Arginine is the signature of this site on a RelE/ParE family toxin from a Paludibaculum type II toxin-antitoxin system: it recurs across a mostly helical surface rich in positive charge.

Target sequence: MDFHFADRALERLYTHNEGASKYPAEVVRLFLRRVRHIESAQDIRDLRTPRSLHFEKLSGKLAGLCSLRLNDQCRLIFSEEETKAGKGIAIREISKHYGD

Starting antibody Fv: VH: DVQLQESGPSLVKPSQTLSLTCSVTGDSITSDGWSWIRKFPGNRLEYMGYVFTDGSAYYNPSLKSRISITRDTSKNQYYLDLNSVTTEDTATYYCANGDFDYWGQGTLVTVSA VL: DIVLTQSPATLSVTPGNSVSLSCRASQSVDEFVHWYQQKSHESPRLLIKYTSERESGIPSRFRGRGRGTRFRLSINSVETEDFGMYFCQQVISSPWTFGGGTKLEIK

Co-folded model of the target and the binder:
Amino acid sequence: MDFHFADRALERLYTHNEGASKYPAEVVRLFLRRVRHIESAQDIRDLRTPRSLHFEKLSGKLAGLCSLRLNDQCRLIFSEEETKAGKGIAIREISKHYGD
Amino acid sequence: DVQLQESGPSLVKPSQTLSLTCSVTGDSITSDGWSWIRKFPGNRLEYMGYVFTDGSAYYNPSLKSRISITRDTSKNQYYLDLNSVTTEDTATYYCANGDFDYWGQGTLVTVSA
Amino acid sequence: DIVLTQSPATLSVTPGNSVSLSCRASQSVDEFVHWYQQKSHESPRLLIKYTSERESGIPSRFRGRGRGTRFRLSINSVETEDFGMYFCQQVISSPWTFGGGTKLEIK
């Protein structure tokens, strides 16, 4: 599946492991796992099926965005976009979810 | 304590539609994705497809023209319909959740004249 | 479709000995391999997710490793309850294909 990073820091984290010390090691590992999954997926439905990923379409002022669980504390925020090759994904943020 | 149970006919004639039900207890079917998997004689497993939390479905391309997976949230059930069966569709059919940590017991369906 | 090839097809072992089961993918599946056990007349039981993450309640004698195209499931000190079929599955790209299985049997 086509994808790109809307955040240069996340791009550098994926491509060069830059800035990894800003995150818990578990969060970096799960981020990298999920980006590699996105890269290899046939379409977004490969990301929606596992219950443990907690796929959500966001609403309100975040409408048009989606999230996936990285761990109990962090989620990956992204959007679907049109590309020259069809639909793709823009990876936007690792978001901390304080709560419970 | 999620439990899945397959039900339906054990014998289906060639060219007919195989229809199975998976009944889910201990959780709402809207909180997970739900899969159908079958095991052929000789122990080969095939992933058939699933229904998402929003009710939409994905089908294995090898079955796409023949398969339909639907659900009824009021009964907490999801369904497999496989059209135009042949003896090669003889298998044990399993339902499973999206993480594959809960499986039904399986139901053997024989396709025979 | 991504093809998973399991070897050996049958593995005979005396309880107390250790074994290693192989799963090879036709293309890279990164770490996206799950392992299942299936005993006679039972449904598959998920043992290990993502190559090495044991499911709750799975004994520590079950260990997985690998990356890319080559994966192994190790069972240290096989117990009599461990005999049955073992399957690998790739979960990186649909359809989520399974290997042909390895039968673990008593020697």

The binder's heavy and light chains take the prefixes H: and L:, unprefixed residues are the target's, and numbering runs sequentially along each chain. Every structure here is modelled, and every outcome is computed from those models rather than measured. Each design is compared with the baseline, the best one so far.

## Two light-chain loops

What's the predicted effect of L:Thr51Ala/L:Trp96Tyr on binding? Positive. L:Trp96 rests against Thr49; tyrosine keeps that contact and adds a hydrogen bond to Asp46, while nearby L:Ser93 gains one to the Gln42 backbone. Neither residue at L:51 touches the target consistently, so tyrosine seems the likelier contributor, though it is not tested alone. Both substitutions enter the baseline.

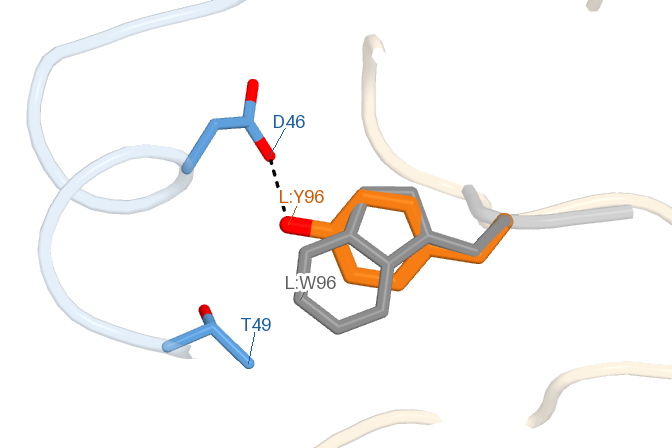
L:Trp96Tyr beside Asp46 and Thr49, with the old side chain gray, the new one orange and target residues blue. Each close-up shows one of several predicted models, with close polar atoms joined by dashes; the description keeps to bonds found in a majority of the models.

## A pair of acids

How does H:Asp32Thr/L:Glu31Arg look for binding? Very poor; predicted binding deteriorates sharply. H:32 trades its salt bridge with Arg51 for a hydrogen bond to the Thr49 backbone. L:31, formerly paired with Arg33 and Arg36, now puts positive charge near Arg33. The binder shifts, also separating H:Asp54 from Arg48 and L:Glu53 from Arg29. Charge mismatch is a plausible cause.

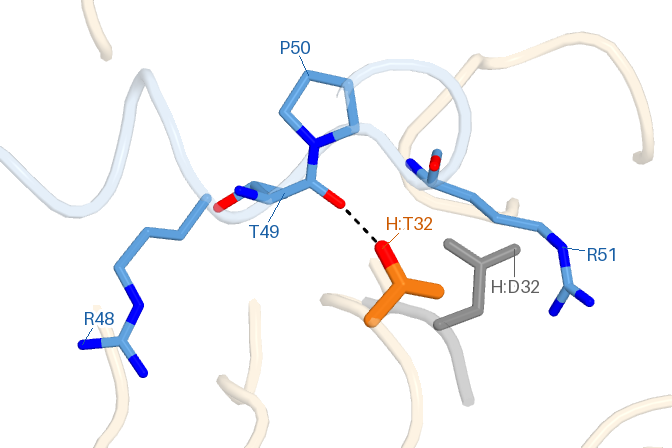
H:Asp32Thr with Arg48, Thr49, Pro50 and Arg51.

## Threonine at H:54

Does H:Asp54Thr disrupt the binder's association with the target? Yes, association is predicted to weaken. Aspartate forms a salt bridge with Arg48, whereas threonine finds no lasting partner, and the bond from L:Ser93 to Gln42 also goes. Negative charge near Arg48 appears useful.

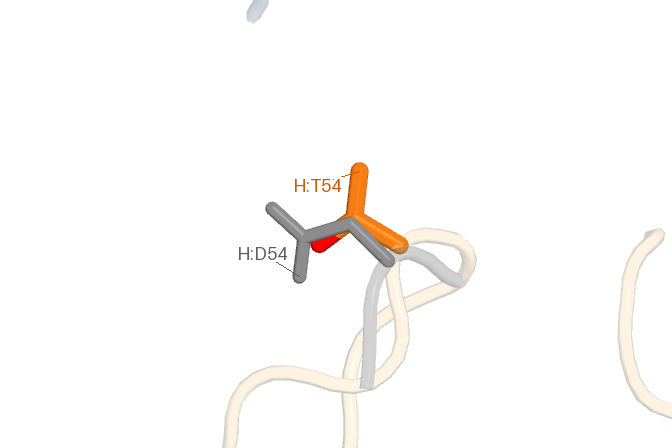
H:Asp54Thr, with the old binder laid onto the new pose and no target residue close enough to draw.

## Proline in CDR-L3

What does L:Ser93Pro do to predicted binding? It improves it. Serine's hydrogen bond to the Gln42 backbone gives way to a proline ring lying against that residue. L:Phe32 gains contact with Arg36 and Ser40, and L:Tyr50 with His37. Proline restricts the backbone and may hold the loop in a shape that seats the light chain better. It joins the baseline.

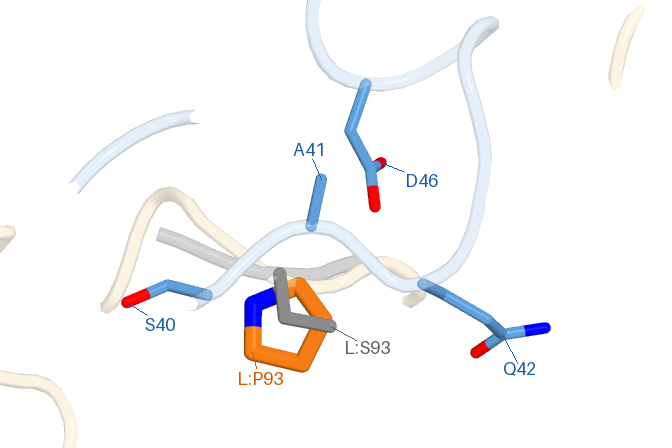
L:Ser93Pro with Ser40, Ala41, Gln42 and Asp46.

## Methionine and tryptophan

What are the prospects for H:Tyr50Met/L:Ile92Trp? Bleak; predicted binding falls steeply. In the baseline, H:Tyr50 leans on Thr49 and hydrogen-bonds to its backbone, while L:Ile92 nestles among His37, Ser40, Ala41 and Asp46. The variant cannot be placed reliably, so its contacts are unknown. Methionine lacks the hydroxyl and tryptophan may be too bulky; either could be responsible.

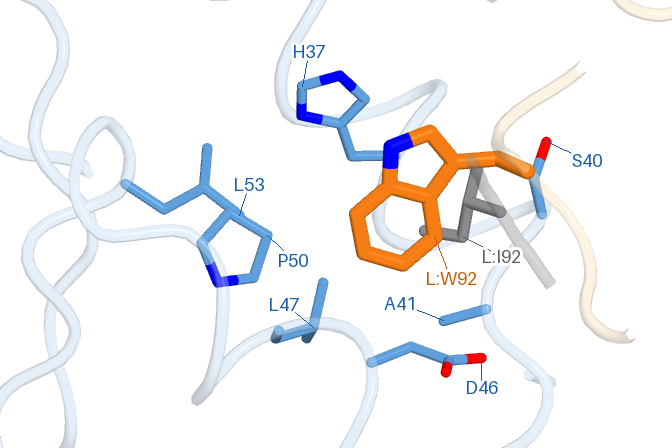
L:Ile92Trp among target residues including His37, Ser40, Ala41 and Asp46.

## Tyrosine at L:31

Does L:Glu31Tyr disturb association? Yes, severely, according to the prediction. Tyrosine still lies along Arg33 but cannot replace glutamate's salt bridges to Arg33 and Arg36. L:Phe32 also loses touch with Arg33, although H:Tyr58 now meets Arg45. Together with the earlier arginine variant, this suggests that L:31 needs negative charge as well as contact.

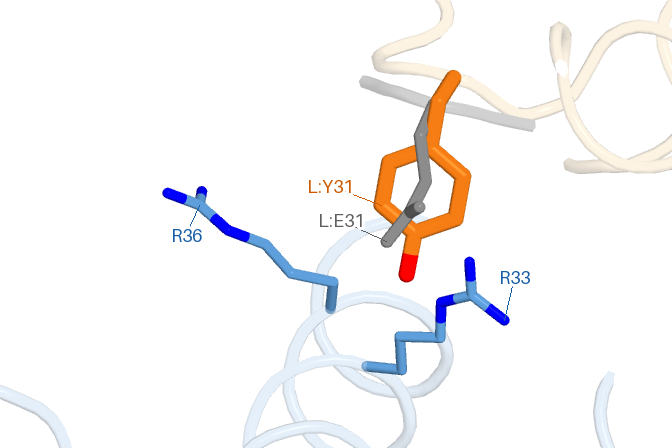
L:Glu31Tyr beside Arg33 and Arg36.

## Two rings in CDR-H2

What's the expected effect of H:Tyr50His/H:Phe52Asn on binding? Negative. Histidine still touches and hydrogen-bonds to Thr49. Asparagine bonds to Thr49 too, giving up phenylalanine's contacts with Arg45 and Arg48. Meanwhile L:Tyr96 loses its hold on Asp46 and Thr49. The new bonds apparently fail to cover these losses, though neither substitution can be singled out.

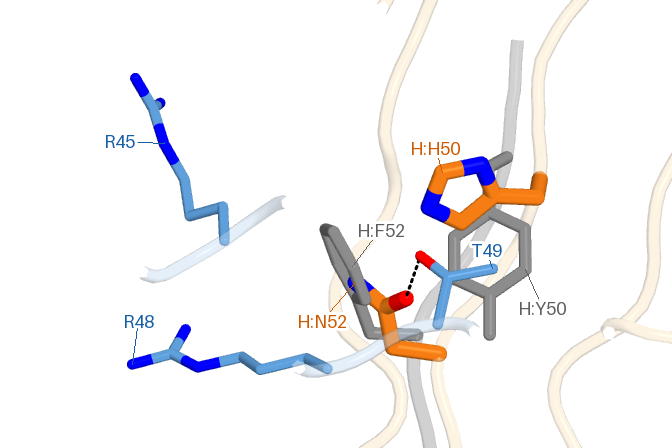
H:Tyr50His/H:Phe52Asn with Arg45, Arg48 and Thr49.

## Tryptophan at H:52

How does H:Phe52Trp look? Poor; modelled binding deteriorates. Phenylalanine lies against Arg45 and Arg48, and the larger ring against Arg48 and Thr49. Extra aromatic surface seems to offer no advantage, but these contacts alone do not explain the decline.

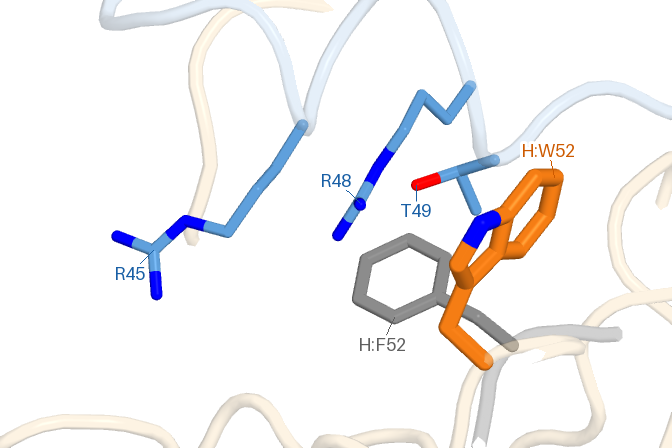
H:Phe52Trp with Arg45, Arg48 and Thr49.

## Aspartate at H:52

Does H:Phe52Asp disrupt association? No, it is predicted to promote it. Aspartate leaves Arg45, touches Arg48 and Thr49, and forms a salt bridge with Arg48. H:Gly33 gains a backbone-to-backbone hydrogen bond with Thr49, and H:Tyr50 reaches Arg45 and bonds to the Asp46 backbone, although L:Tyr96 lets go of Thr49. A small acid probably both complements the arginine and lets its neighbours settle in. This becomes the baseline.

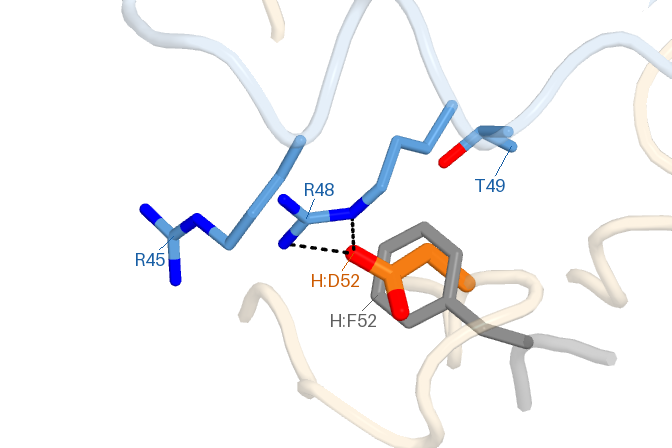
H:Phe52Asp with Arg45, Arg48 and Thr49.

## Arginine at H:52

What's the computed effect of H:Asp52Arg on binding? Strongly negative. The acid paired with Arg48 becomes a long, positive side chain, and no dependable arrangement of the complex emerges. Repulsion and crowding are reasonable guesses.

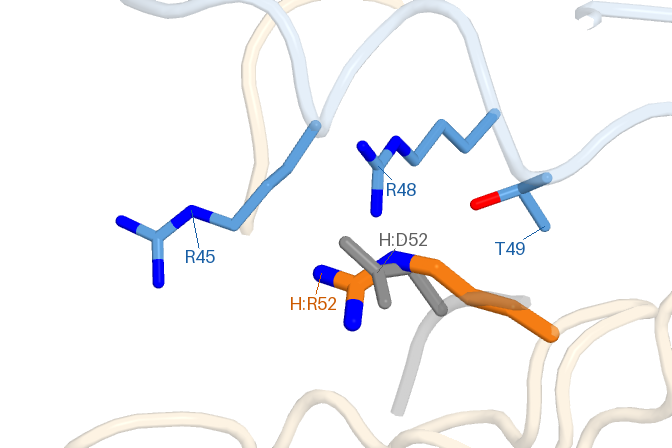
H:Asp52Arg with Arg45, Arg48 and Thr49.

## Either side of the proline

How does binding fare with L:Ile92Asp/L:Ser94Ala? Very badly, in the prediction. The variant's placement is uncertain, so we must reason from the baseline. There, L:Ser94 hydrogen-bonds to Gln42 and Asp46 through a hydroxyl that alanine lacks. L:Ile92 touches Asp46, so an acid in its place could be repelled even on this largely positive surface. Either substitution might account for the loss.

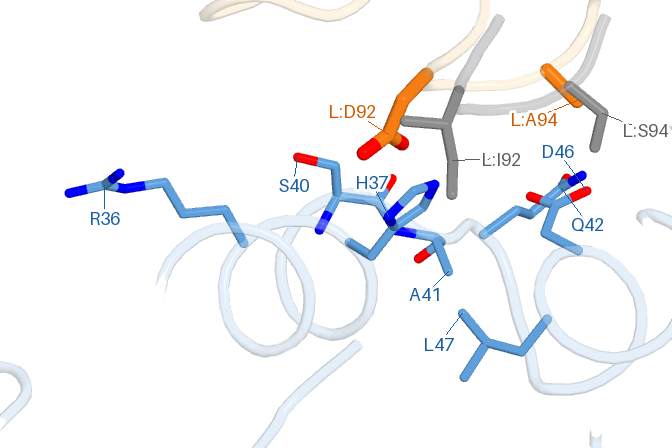
L:Ile92Asp/L:Ser94Ala laid onto the earlier design's pose, near His37, Ser40, Ala41, Gln42 and Asp46.

## Asparagine at L:32

Does L:Phe32Asn interfere with association? Yes, the predicted disruption is large. Phenylalanine spreads across Arg33, Arg36 and His37, a surface that small, polar asparagine probably cannot cover. The modelled complex is too uncertain to show what replaces those contacts.

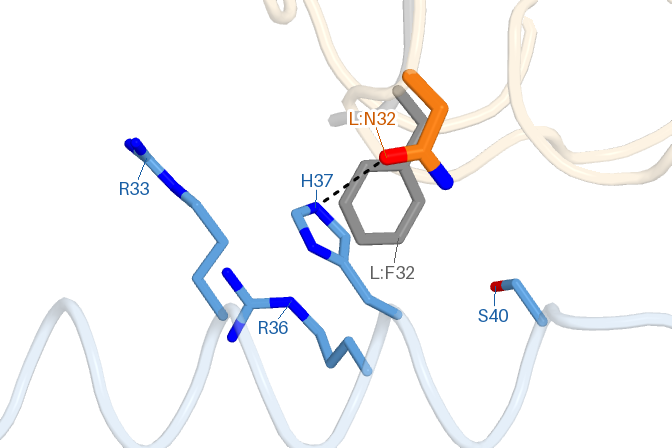
L:Phe32Asn with Arg33, Arg36, His37 and Ser40.

## Threonine at H:32

What's the predicted effect on binding of H:Asp32Thr alone? Negative. Threonine preserves aspartate's contact with Arg51 and the bond to its backbone, and adds a bond to the Thr49 backbone. H:Ser31 now bonds to Arg51, but H:Tyr50 loses its bonds to Asp46, and H:Asp52 exchanges contact with Thr49 for Arg45. The local gains seem to be outweighed by losses nearby.

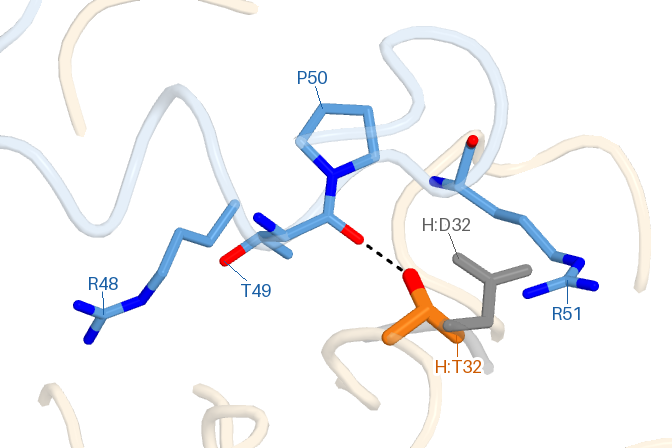
H:Asp32Thr beside Arg48, Thr49, Pro50 and Arg51.

## Tyrosine at L:32

How does L:Phe32Tyr look for binding? Very poor; computed binding drops sharply. Only a hydroxyl is added to the ring that meets Arg33, Arg36 and His37, yet the binder no longer finds a convincing position. Perhaps there is no room for it, or, as asparagine also suggests, this spot dislikes polar groups.

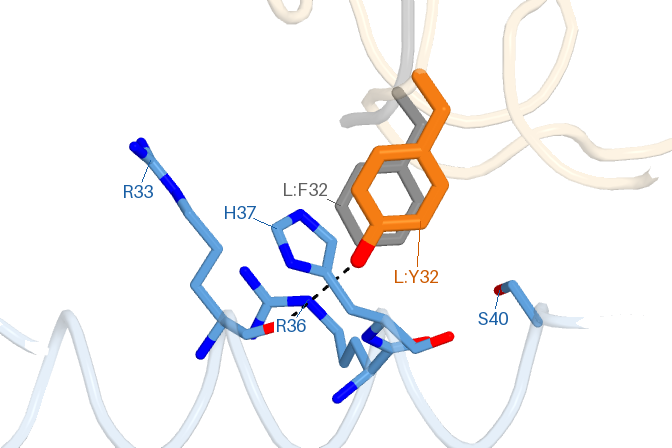
L:Phe32Tyr with Arg33, Arg36, His37 and Ser40.

## A side chain at H:33

Is association disrupted by H:Gly33Thr? Yes, it is predicted to suffer greatly. Threonine touches Thr49, but glycine's backbone bond to that residue disappears. H:Asp32 loses its bond to the Arg51 backbone, and H:Tyr50 parts from Arg45 and the Asp46 backbone, while L:Arg67 comes against Arg36. A branched side chain plausibly wedges the two backbones apart.

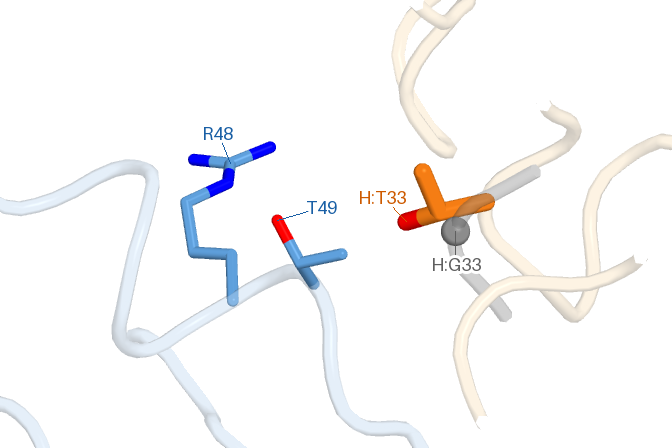
H:Gly33Thr beside Arg48 and Thr49.

## Glutamine at H:58

What effect on binding is expected from H:Tyr58Gln? A strongly negative one. Both side chains touch Arg45, so the direct contact explains little. Elsewhere H:Tyr50 swaps its bonds to Asp46 for one to Thr49, and H:Asp52 loses contact with Thr49. A flat ring against arginine may steady this region better than flexible glutamine does.

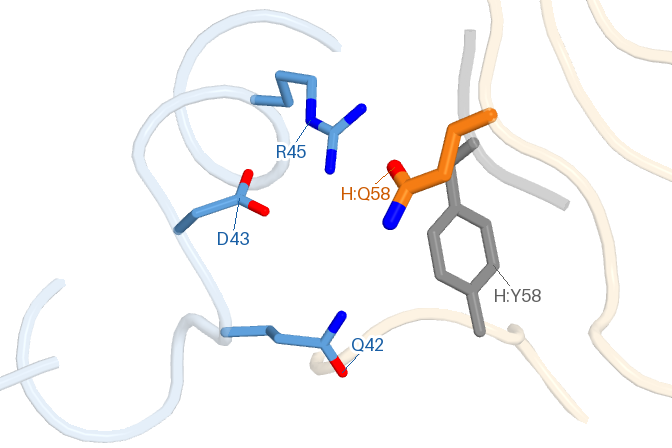
H:Tyr58Gln with Gln42, Asp43 and Arg45.

## Asparagine and histidine in CDR-L3

What's the outlook for L:Ile92Asn/L:Tyr96His? Poor; predicted binding is far weaker. Asparagine stays against His37 and Ser40 and bonds to the His37 backbone, but lacks isoleucine's contacts with Ala41 and Asp46. Histidine makes no stable contact where tyrosine bonds to Asp46. L:Pro93 picks up Ala41, while H:Asp99 loses its bond to the Arg51 backbone. A looser grip on Asp46 may be the cause, with each substitution's share unresolved.

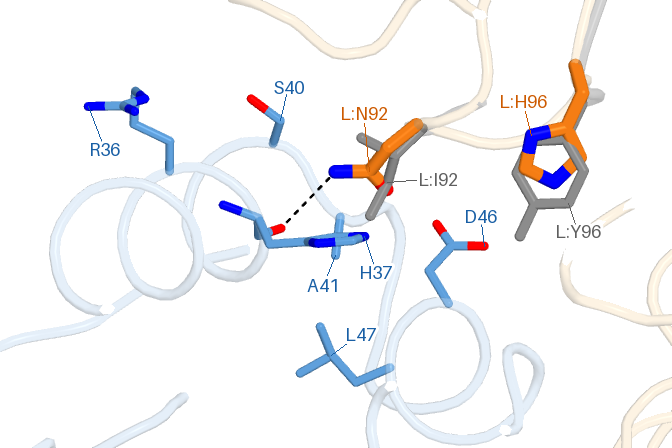
L:Ile92Asn/L:Tyr96His near His37, Ser40, Ala41 and Asp46.

## What the target wants

The best design combines H:Phe52Asp with L:Thr51Ala/L:Ser93Pro/L:Trp96Tyr. Its interface is confidently modelled, and it is predicted to bind far better than the starting Fv.

Final sequence: VH: DVQLQESGPSLVKPSQTLSLTCSVTGDSITSDGWSWIRKFPGNRLEYMGYVDTDGSAYYNPSLKSRISITRDTSKNQYYLDLNSVTTEDTATYYCANGDFDYWGQGTLVTVSA VL: DIVLTQSPATLSVTPGNSVSLSCRASQSVDEFVHWYQQKSHESPRLLIKYASERESGIPSRFRGRGRGTRFRLSINSVETEDFGMYFCQQVIPSPYTFGGGTKLEIK

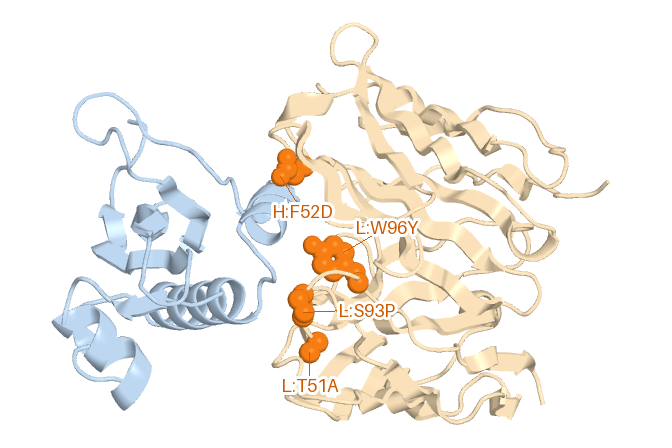
The whole final complex, with the target pale blue, the binder pale orange and side chains that differ from the start as orange spheres.

The predictions favor acids placed directly opposite arginines: aspartates at H:52 and H:54 for Arg48, and glutamate at L:31 for Arg33. They also prefer aspartate to threonine at H:32, beside Arg51. Elsewhere they favor rings against arginine, with phenylalanine at L:32 across Arg33, Arg36 and His37, and tyrosine at H:58 on Arg45.

Backbone shape appears to matter too, with glycine preferred at H:33 next to Thr49 and proline at L:93 next to Gln42. Around Asp46, the favored arrangement has hydroxyl groups from H:Tyr50, L:Ser94 and L:Tyr96 alongside nonpolar L:Ile92, although the evidence for these comes only from paired substitutions.

The predictions argue against positive charge facing the arginines, removing the acids paired with them, polar groups at L:32 and added bulk at H:33 or H:52. They also discourage gaining a local contact at the expense of the hydrogen bonds to Asp46.